# Mutating a nanobody against a gamma-butyrobetaine hydroxylase-like domain

A site built largely from beta strands poses two chemical problems at once: exposed backbone groups need hydrogen-bond partners, and nonpolar side chains need covering without stranding the charges nearby. Here the site belongs to a gamma-butyrobetaine hydroxylase-like N-terminal domain-containing protein from Pseudomonadota, and the binder is a nanobody. Every structure and binding outcome below comes from computational prediction, with nothing measured.

Target sequence: MNNIPVEIRLLKNRTVLVLTYGDEPKNLPAEFLRVYSPSAEVRGHGVGQDVLQTGKADVQIADLQPVGQYALKISFSDGHDSGLYDWAYLHRLAYGYDAMWQEYLDKLAAAGASRFEEK

Starting nanobody: EVQLVESGGGVVQPGGSLRLSCAASGFTLSDYYMYWYRQAAGIERELIASIWGGGIKFYVDSVKGRFTISRDNSENTMYLQMNSLRAEDTGLYYCARTPLDQPGSVPGGERGIDYWGQGTLVTVSS

The two are predicted to dock like this:
Amino acid sequence: MNNIPVEIRLLKNRTVLVLTYGDEPKNLPAEFLRVYSPSAEVRGHGVGQDVLQTGKADVQIADLQPVGQYALKISFSDGHDSGLYDWAYLHRLAYGYDAMWQEYLDKLAAAGASRFEEK
Amino acid sequence: EVQLVESGGGVVQPGGSLRLSCAASGFTLSDYYMYWYRQAAGIERELIASIWGGGIKFYVDSVKGRFTISRDNSENTMYLQMNSLRAEDTGLYYCARTPLDQPGSVPGGERGIDYWGQGTLVTVSS
Repeated sequence: MNNIPVEIRLLKNRTVLVLTYGDEPKNLPAEFLRVYSPSAEVRGHGVGQDVLQTGKADVQIADLQPVGQYALKISFSDGHDSGLYDWAYLHRLAYGYDAMWQEYLDKLAAAGASRFEEK
Repeated sequence: EVQLVESGGGVVQPGGSLRLSCAASGFTLSDYYMYWYRQAAGIERELIASIWGGGIKFYVDSVKGRFTISRDNSENTMYLQMNSLRAEDTGLYYCARTPLDQPGSVPGGERGIDYWGQGTLVTVSS
């Protein structure tokens, strides 16, 4: 499986991470990475225990740290820094974006929640 | 003894090209995150490109499409091919390393760098 990107770029405004697989660049919005963070805070302690993340539309990527040869630690402007994204998970996010983003929007609608913080 | 020796700097006109080399000795290049940093006068040294374990490449947005990082493991040498050079690319260019068992360095920082080269000067002027 070629699930390791050949190139990584963080766009200037830090709202999009670009992972290139072969010659295919995949754009991963910071909000998407944040709401699908693999951390226990977001995933809970078991299958189906994901915690719906709301109010994250304006988050930016604050930091990117490669960890060993297997993962990327991504820190966000809202202070979330506990997500360790292995290459297989990043690949799943990159190629599953359309479906997973719609699923997230559906969950927000079902909960009466918003991507945006209360003003 | 660990050494990193940069070469290939020089004076070039805008739109021109240069290829920098970072020759490593005393360690195996592919066991490290390897970086190119640049420092213009009066500005903090900044990360511009890196090559990670397994050959993954990282670029800051300002050099993407113009600069290409690469390495030749048989020569234990890292390269930076710089095309479409601009006046703002003028500066000292350093290679640096971080062991793969440590967190790598990120934009805006030098955390984890355990050895720096001495730098090679690139001047872009008309």

Numbering runs sequentially along each chain and follows no antibody scheme. At the start, the binder's CDR2 lays Trp52, Ile56 and Phe58 around target Ile8, while Lys57 pairs its backbone with target Val6 and Ile8. CDR3 meets the target between Leu64 and Gln69. Each mutant is compared with its parent, the best design so far.

## Glutamine in place of Arg111

Arg111, in CDR3, only grazes target Gln65. Putting the shorter, neutral glutamine there is computed to be unfavorable, and the parent stays. The mutant has no reliable pose, and so slight an original contact does not explain the loss.

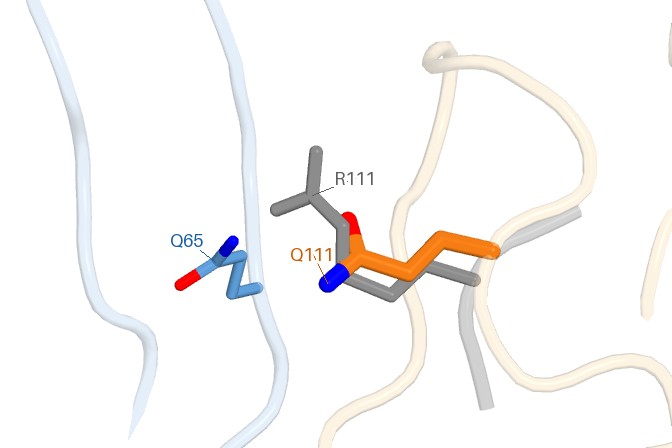
Glutamine in place of Arg111 near target Gln65, with the old side chain gray, the new one orange and target residues blue. Only one of the repeated predictions is pictured each time, with dashes for its possible hydrogen bonds; a bond that most other predictions lack is treated as absent in the text.

## Isoleucine in place of Phe58

Phe58, in CDR2, rests against target Ile8. The swap is computed to be neutral and is not kept.

Isoleucine still reaches Ile8, although binder Trp52 loses its packing with target Ile8 and Trp87, and framework Asp61 loses its salt bridge to target Arg9. An aliphatic group can apparently stand in for the ring.

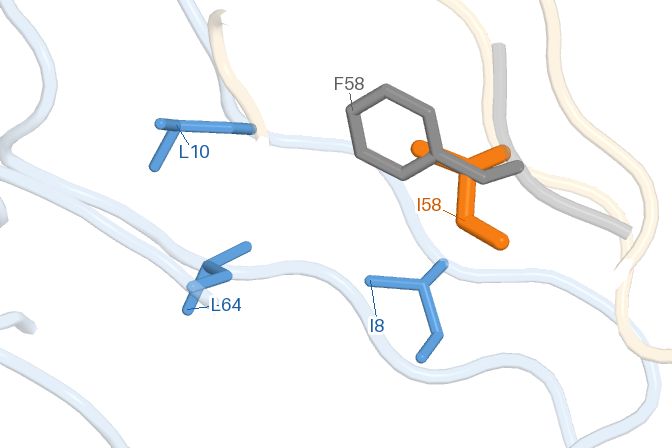
Isoleucine in place of Phe58, with target Ile8, Leu10 and Leu64.

## Aspartate in place of Ile56

Ile56 of CDR2 sits against target Ile4, Ile8 and Trp87. Aspartate here is computed to be strongly unfavorable. No dependable complex is predicted, probably because a carboxylate would have to shed water to lie among three hydrophobic side chains, with no countercharge to repay it.

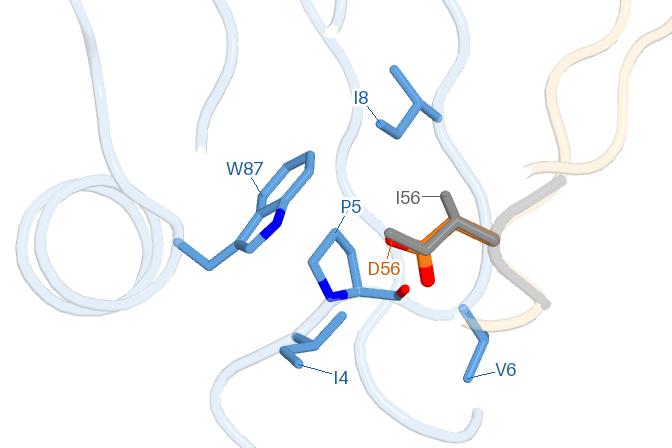
Aspartate in place of Ile56, laid onto the parent's pose, with target Ile4, Ile8 and Trp87.

## Leucine in place of Tyr33 and valine in place of Trp52

Tyr33, in CDR1, touches target Pro66 and hydrogen-bonds to the Gly68 backbone. Binder Trp52 spans target Ile8, Pro66, Leu72 and Trp87. Together the mutations are computed to be very unfavorable.

The model cannot place this mutant with confidence. Valine is unlikely to cover what an indole covers, and leucine has no hydroxyl, but the cost cannot be divided between them.

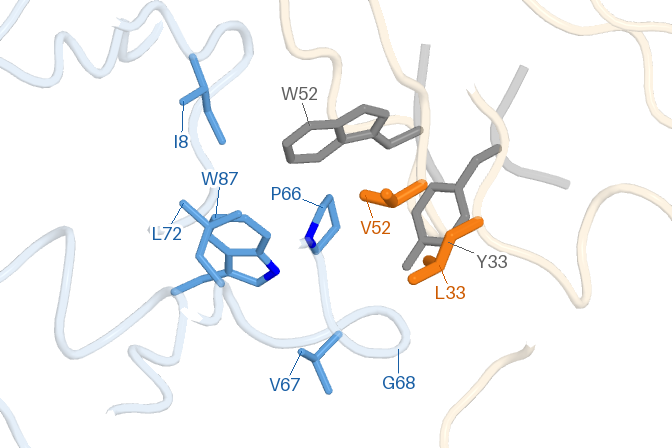
Valine in place of Trp52 and leucine in place of Tyr33, with target Ile8, Pro66, Gly68, Leu72 and Trp87.

## Isoleucine in place of Gly55

Gly55, in CDR2, makes only glancing contact with target Val6. This mutant is computed to be unfavorable and yields no trustworthy pose. The loop may need glycine's backbone freedom or lack room for a branched side chain, though the contacts cannot settle that.

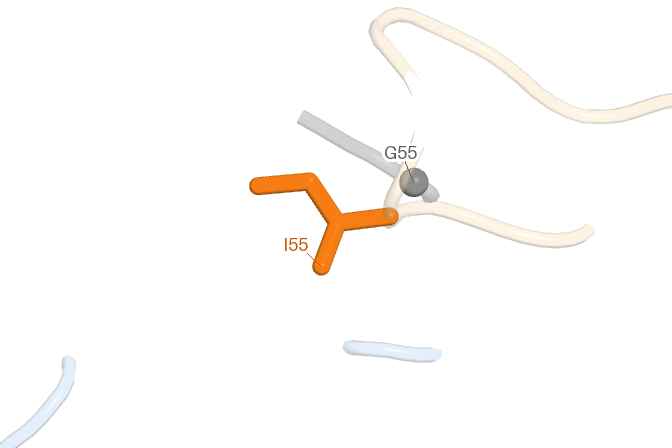
Isoleucine in place of Gly55, with no target residue close enough to draw.

## Valine in place of Gly54 and alanine in place of Val106

Gly54 of CDR2 brushes target Gln69, and Val106 of CDR3 leans on target Leu64. The pair is computed to be favorable, and this mutant becomes the parent.

Val54 packs against Gln69 and hydrogen-bonds to it through the backbone, while Ala106 only skims target Asp63, Leu64 and Gln65. Binder Arg111 now rests on Gln65, and the salt bridge from binder Asp61 to target Arg9 disappears. The closer hold on Gln69 is a plausible source of the gain, but neither mutation is tested alone.

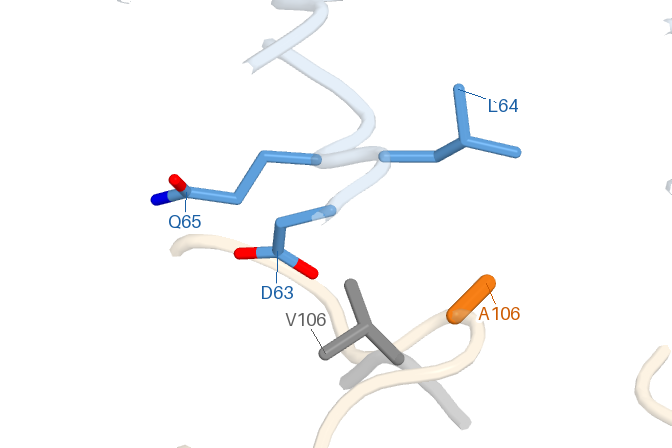
Alanine in place of Val106, with target Asp63, Leu64 and Gln65.

## Histidine in place of Tyr33 and leucine in place of Pro103

Binder Tyr33 still contacts target Pro66 and the Gly68 backbone, and Pro103 of CDR3 lies against target Gln65. The computed result is essentially unchanged, so neither mutation is carried forward.

His33 keeps both of tyrosine's contacts, which suggests that another polar ring can serve. Leu103 reaches target Val67 as well as Gln65. Elsewhere, binder Ile56 gains target Pro5, Asp61 regains target Arg9, and Leu100 pairs its backbone with target Gly68. Extra contacts evidently need not improve predicted binding.

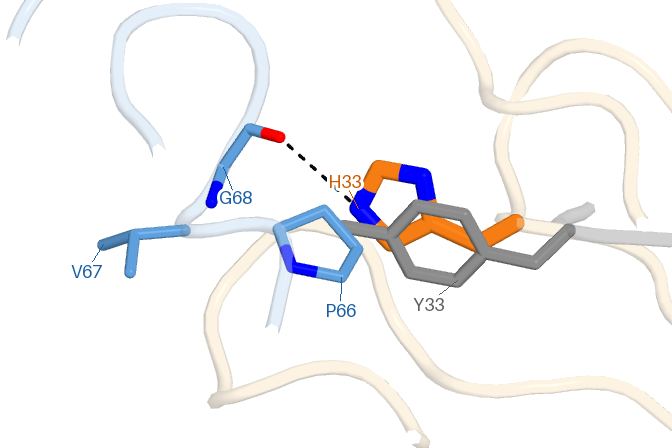
Histidine in place of Tyr33, with target Pro66, Val67 and Gly68.

## Valine in place of Ile56 and tryptophan in place of Phe58

In this parent, Ile56 touches target Ile4, Ile8 and Trp87, and Phe58 touches target Ile8 and Leu10. Shrinking one while enlarging the other is computed to be strongly unfavorable.

No convincing pose emerges, even though both residues remain hydrophobic. Valine may leave a gap, tryptophan may crowd the strand, or both.

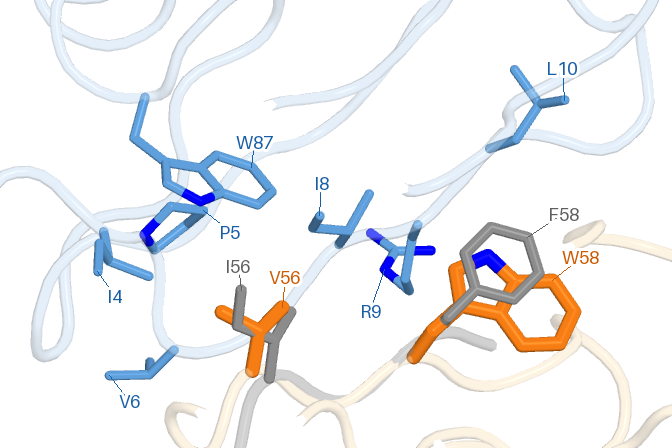
Valine in place of Ile56 and tryptophan in place of Phe58, with target Ile4, Ile8, Leu10 and Trp87.

## Serine in place of Leu100

Leu100, in CDR3, lies along target Gln69. Serine is computed to be unfavorable. It makes only faint contact with target Gly68 and Gln69, so the likely cost is lost packing: even a polar glutamine has methylene groups for a leucine to cover.

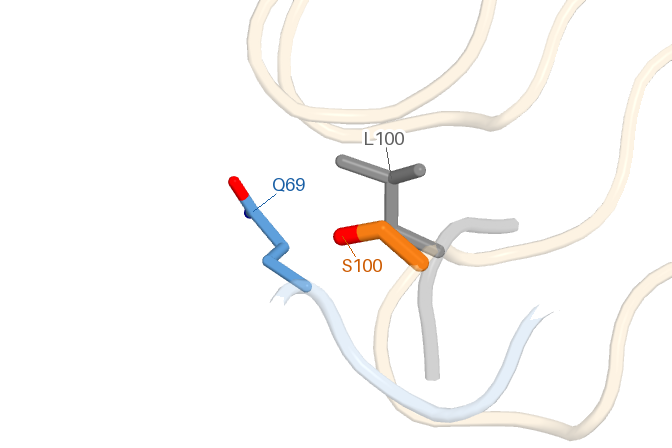
Serine in place of Leu100, with target Gln69.

## Aspartate in place of Phe58

The ring of binder Phe58 covers target Ile8 and Leu10. With aspartate there, the mutant is computed to be highly unfavorable, and its placement is uncertain. Since isoleucine is tolerated in the starting design, this position seems to need nonpolar surface more than aromaticity, and a short, charged side chain supplies little.

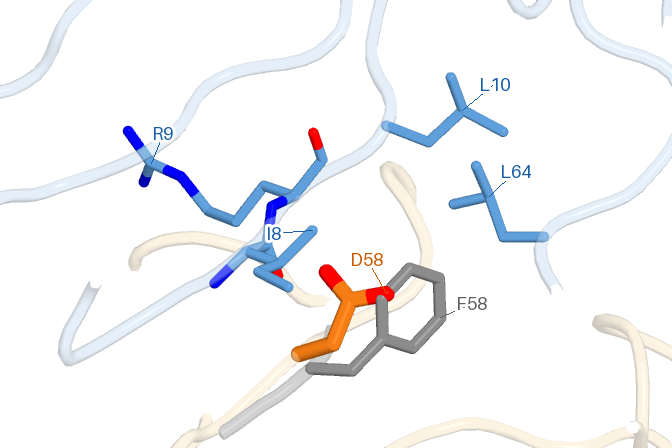
Aspartate in place of Phe58, laid onto the parent's pose, with target Ile8, Arg9, Leu10 and Leu64.

## Histidine in place of Val54

Binder Val54 meets target Gln69 through packing and a backbone hydrogen bond. Histidine is computed to be favorable and joins the parent.

His54 touches both Gln69 and target Ile4 and hydrogen-bonds to the Gln69 backbone. The salt bridge between binder Asp61 and target Arg9 also returns. The imidazole probably helps by reaching across two target loops, offering both a flat face and polar nitrogens.

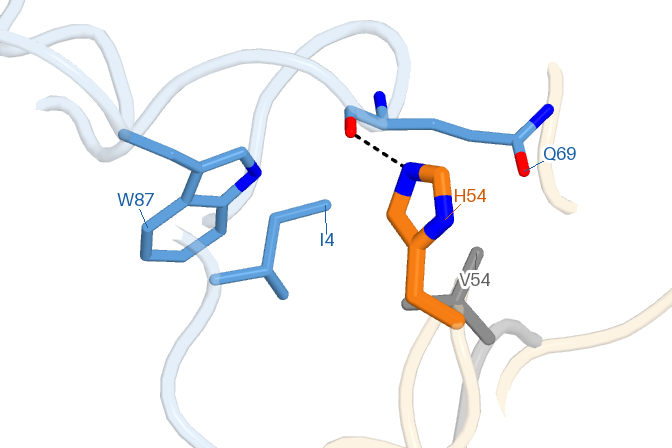
Histidine in place of Val54, with target Ile4, Gln69 and Trp87.

## Lysine in place of Gly108

Gly108, in CDR3, has no lasting contact with the target. The mutation is computed to be favorable, so Lys108 is carried forward.

The lysine lies near target Arg14, a like charge, which does not explain a gain. Around it, binder Pro107 now meets target Leu10, Ala106 trades packing for a backbone hydrogen bond with target Leu64, and Asp61 bonds to the backbone of target Lys12. Replacing a flexible glycine may settle the loop into a better shape.

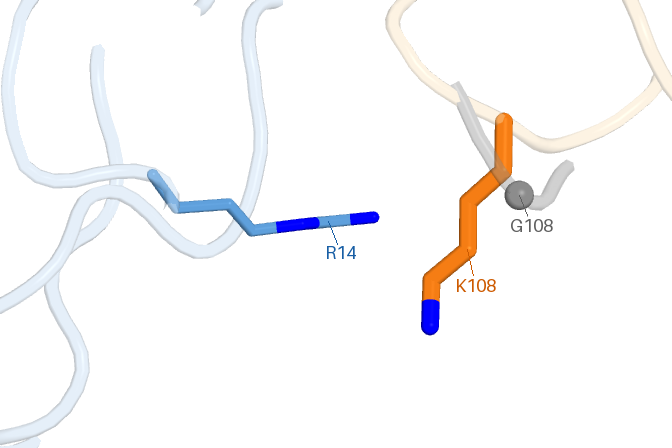
Lysine in place of Gly108, with target Arg14.

## Threonine in place of Ile56 and proline in place of Glu110

Binder Ile56 still covers target Ile4, Ile8 and Trp87, whereas Glu110 of CDR3 has no consistent partner. This combination is computed to be strongly unfavorable.

Thr56 keeps Ile8 and hydrogen-bonds to the backbone of target Pro5, but gives up Ile4 and Trp87. Pro110 finds no partner either. Binder Tyr33 gains a bond to target Gly68, while Asp61 loses its bond to target Lys12 and Arg111 its packing with target Gln65. Lost hydrophobic cover is a likely cause, though proline may also distort CDR3.

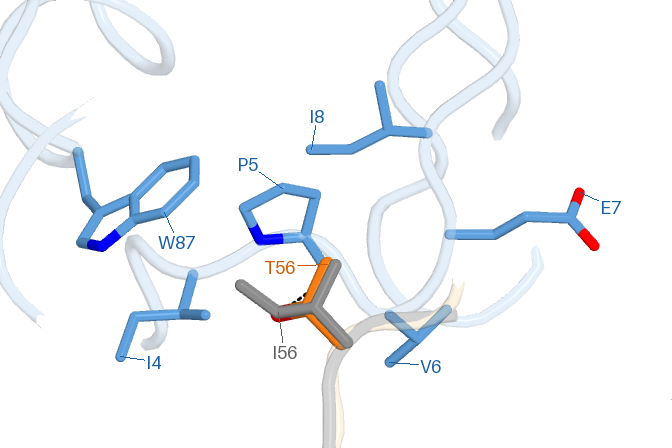
Threonine in place of Ile56, with target Ile4, Pro5, Ile8 and Trp87.

## Threonine in place of Ile56 and lysine in place of Ser105

Ile56 starts from the same hydrophobic contacts, and Ser105 of CDR3 lightly touches target Leu64 and Pro66. Here too the computed effect is very unfavorable.

Thr56 makes the same trade as before, and Lys105 merely skirts target Asp63, Leu64 and Gln65. Among other shifts, binder Lys108 leaves target Arg14 for Asp63, and His54 and Asp61 lose their bonds to the target backbone. Two large losses sharing threonine cast suspicion on it, although neither isolates it.

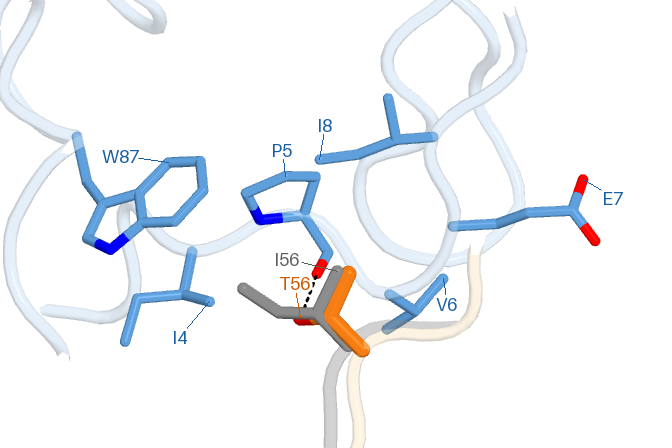
Threonine in place of Ile56, beside target Ile4 through Ile8 and Trp87.

## Aspartate in place of Tyr33 and lysine in place of Ser105

Binder Tyr33 now rests on target Pro66 and bonds to its backbone, while Ser105 grazes target Leu64 and Pro66. The double mutant is computed to be strongly unfavorable.

Asp33 still touches Pro66 without the hydrogen bond, Lys105 brushes target Val67 and Tyr70, and the binder shifts position. Its Phe58 gains target Arg9, Leu10 and Leu64, but CDR3 loses the packing of Leu100 and Pro103 and the backbone bond of Gly104. Either mutation could be what dislodges that loop.

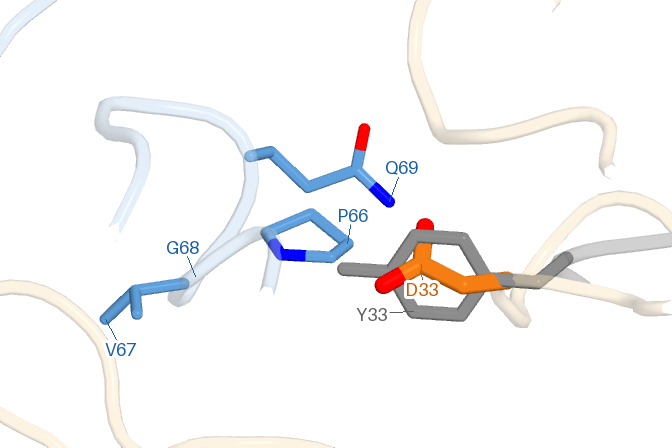
Aspartate in place of Tyr33, with target Pro66, Val67, Gly68 and Gln69.

## Serine in place of Leu100, alongside His54 and Lys108

Leu100 still lies against target Gln69 in the current parent. This time serine is computed to be strongly unfavorable, and no reliable pose remains. Losses in two different parents support the inference that leucine's bulk matters here.

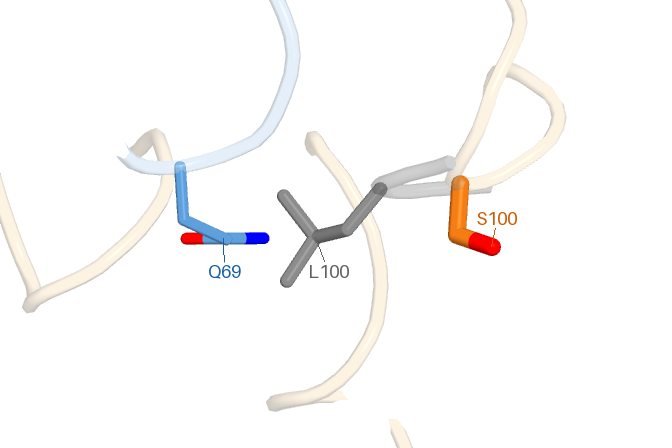
Serine in place of Leu100 in the later parent, with target Gln69.

## The resulting design and what the target wants

The best design has histidine in place of Gly54, alanine in place of Val106 and lysine in place of Gly108. It is computed to be far more favorable than the start, with moderate confidence in the predicted interface.

Final nanobody: EVQLVESGGGVVQPGGSLRLSCAASGFTLSDYYMYWYRQAAGIERELIASIWGHGIKFYVDSVKGRFTISRDNSENTMYLQMNSLRAEDTGLYYCARTPLDQPGSAPKGERGIDYWGQGTLVTVSS

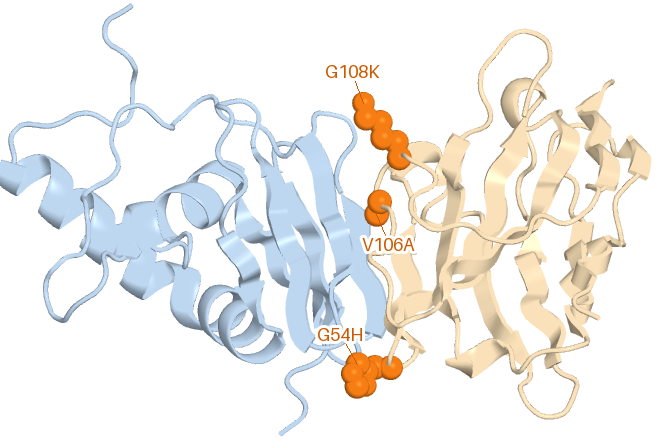
The whole final complex, with the target pale blue, the binder pale orange and the side chains that differ from the start as orange spheres.

The predictions favor a closely fitted hydrophobic CDR2 around target Ile8 and Trp87: tryptophan at binder position 52, isoleucine at 56, and phenylalanine or perhaps isoleucine at 58. Beside them, binder Lys57 and Tyr59 pair with the target's backbone, as Gly104 and Ala106 do in CDR3.

Around that core, the models prefer a hydrogen-bonding ring at binder position 33 over target Pro66, with histidine at 54 and leucine at 100 against target Gln69. They also favor Gly55, Lys108 and Arg111 in the binder, for less certain reasons, although Arg111 ends up in a salt bridge with target Asp63.

They disfavor aspartate at 56 or 58 and serine at 100. Paired mutations also warn against shrinking 52 or 56, enlarging 58 or removing the ring at 33. In these predictions, a new hydrogen bond is no guarantee of making up for uncovered hydrophobic surface.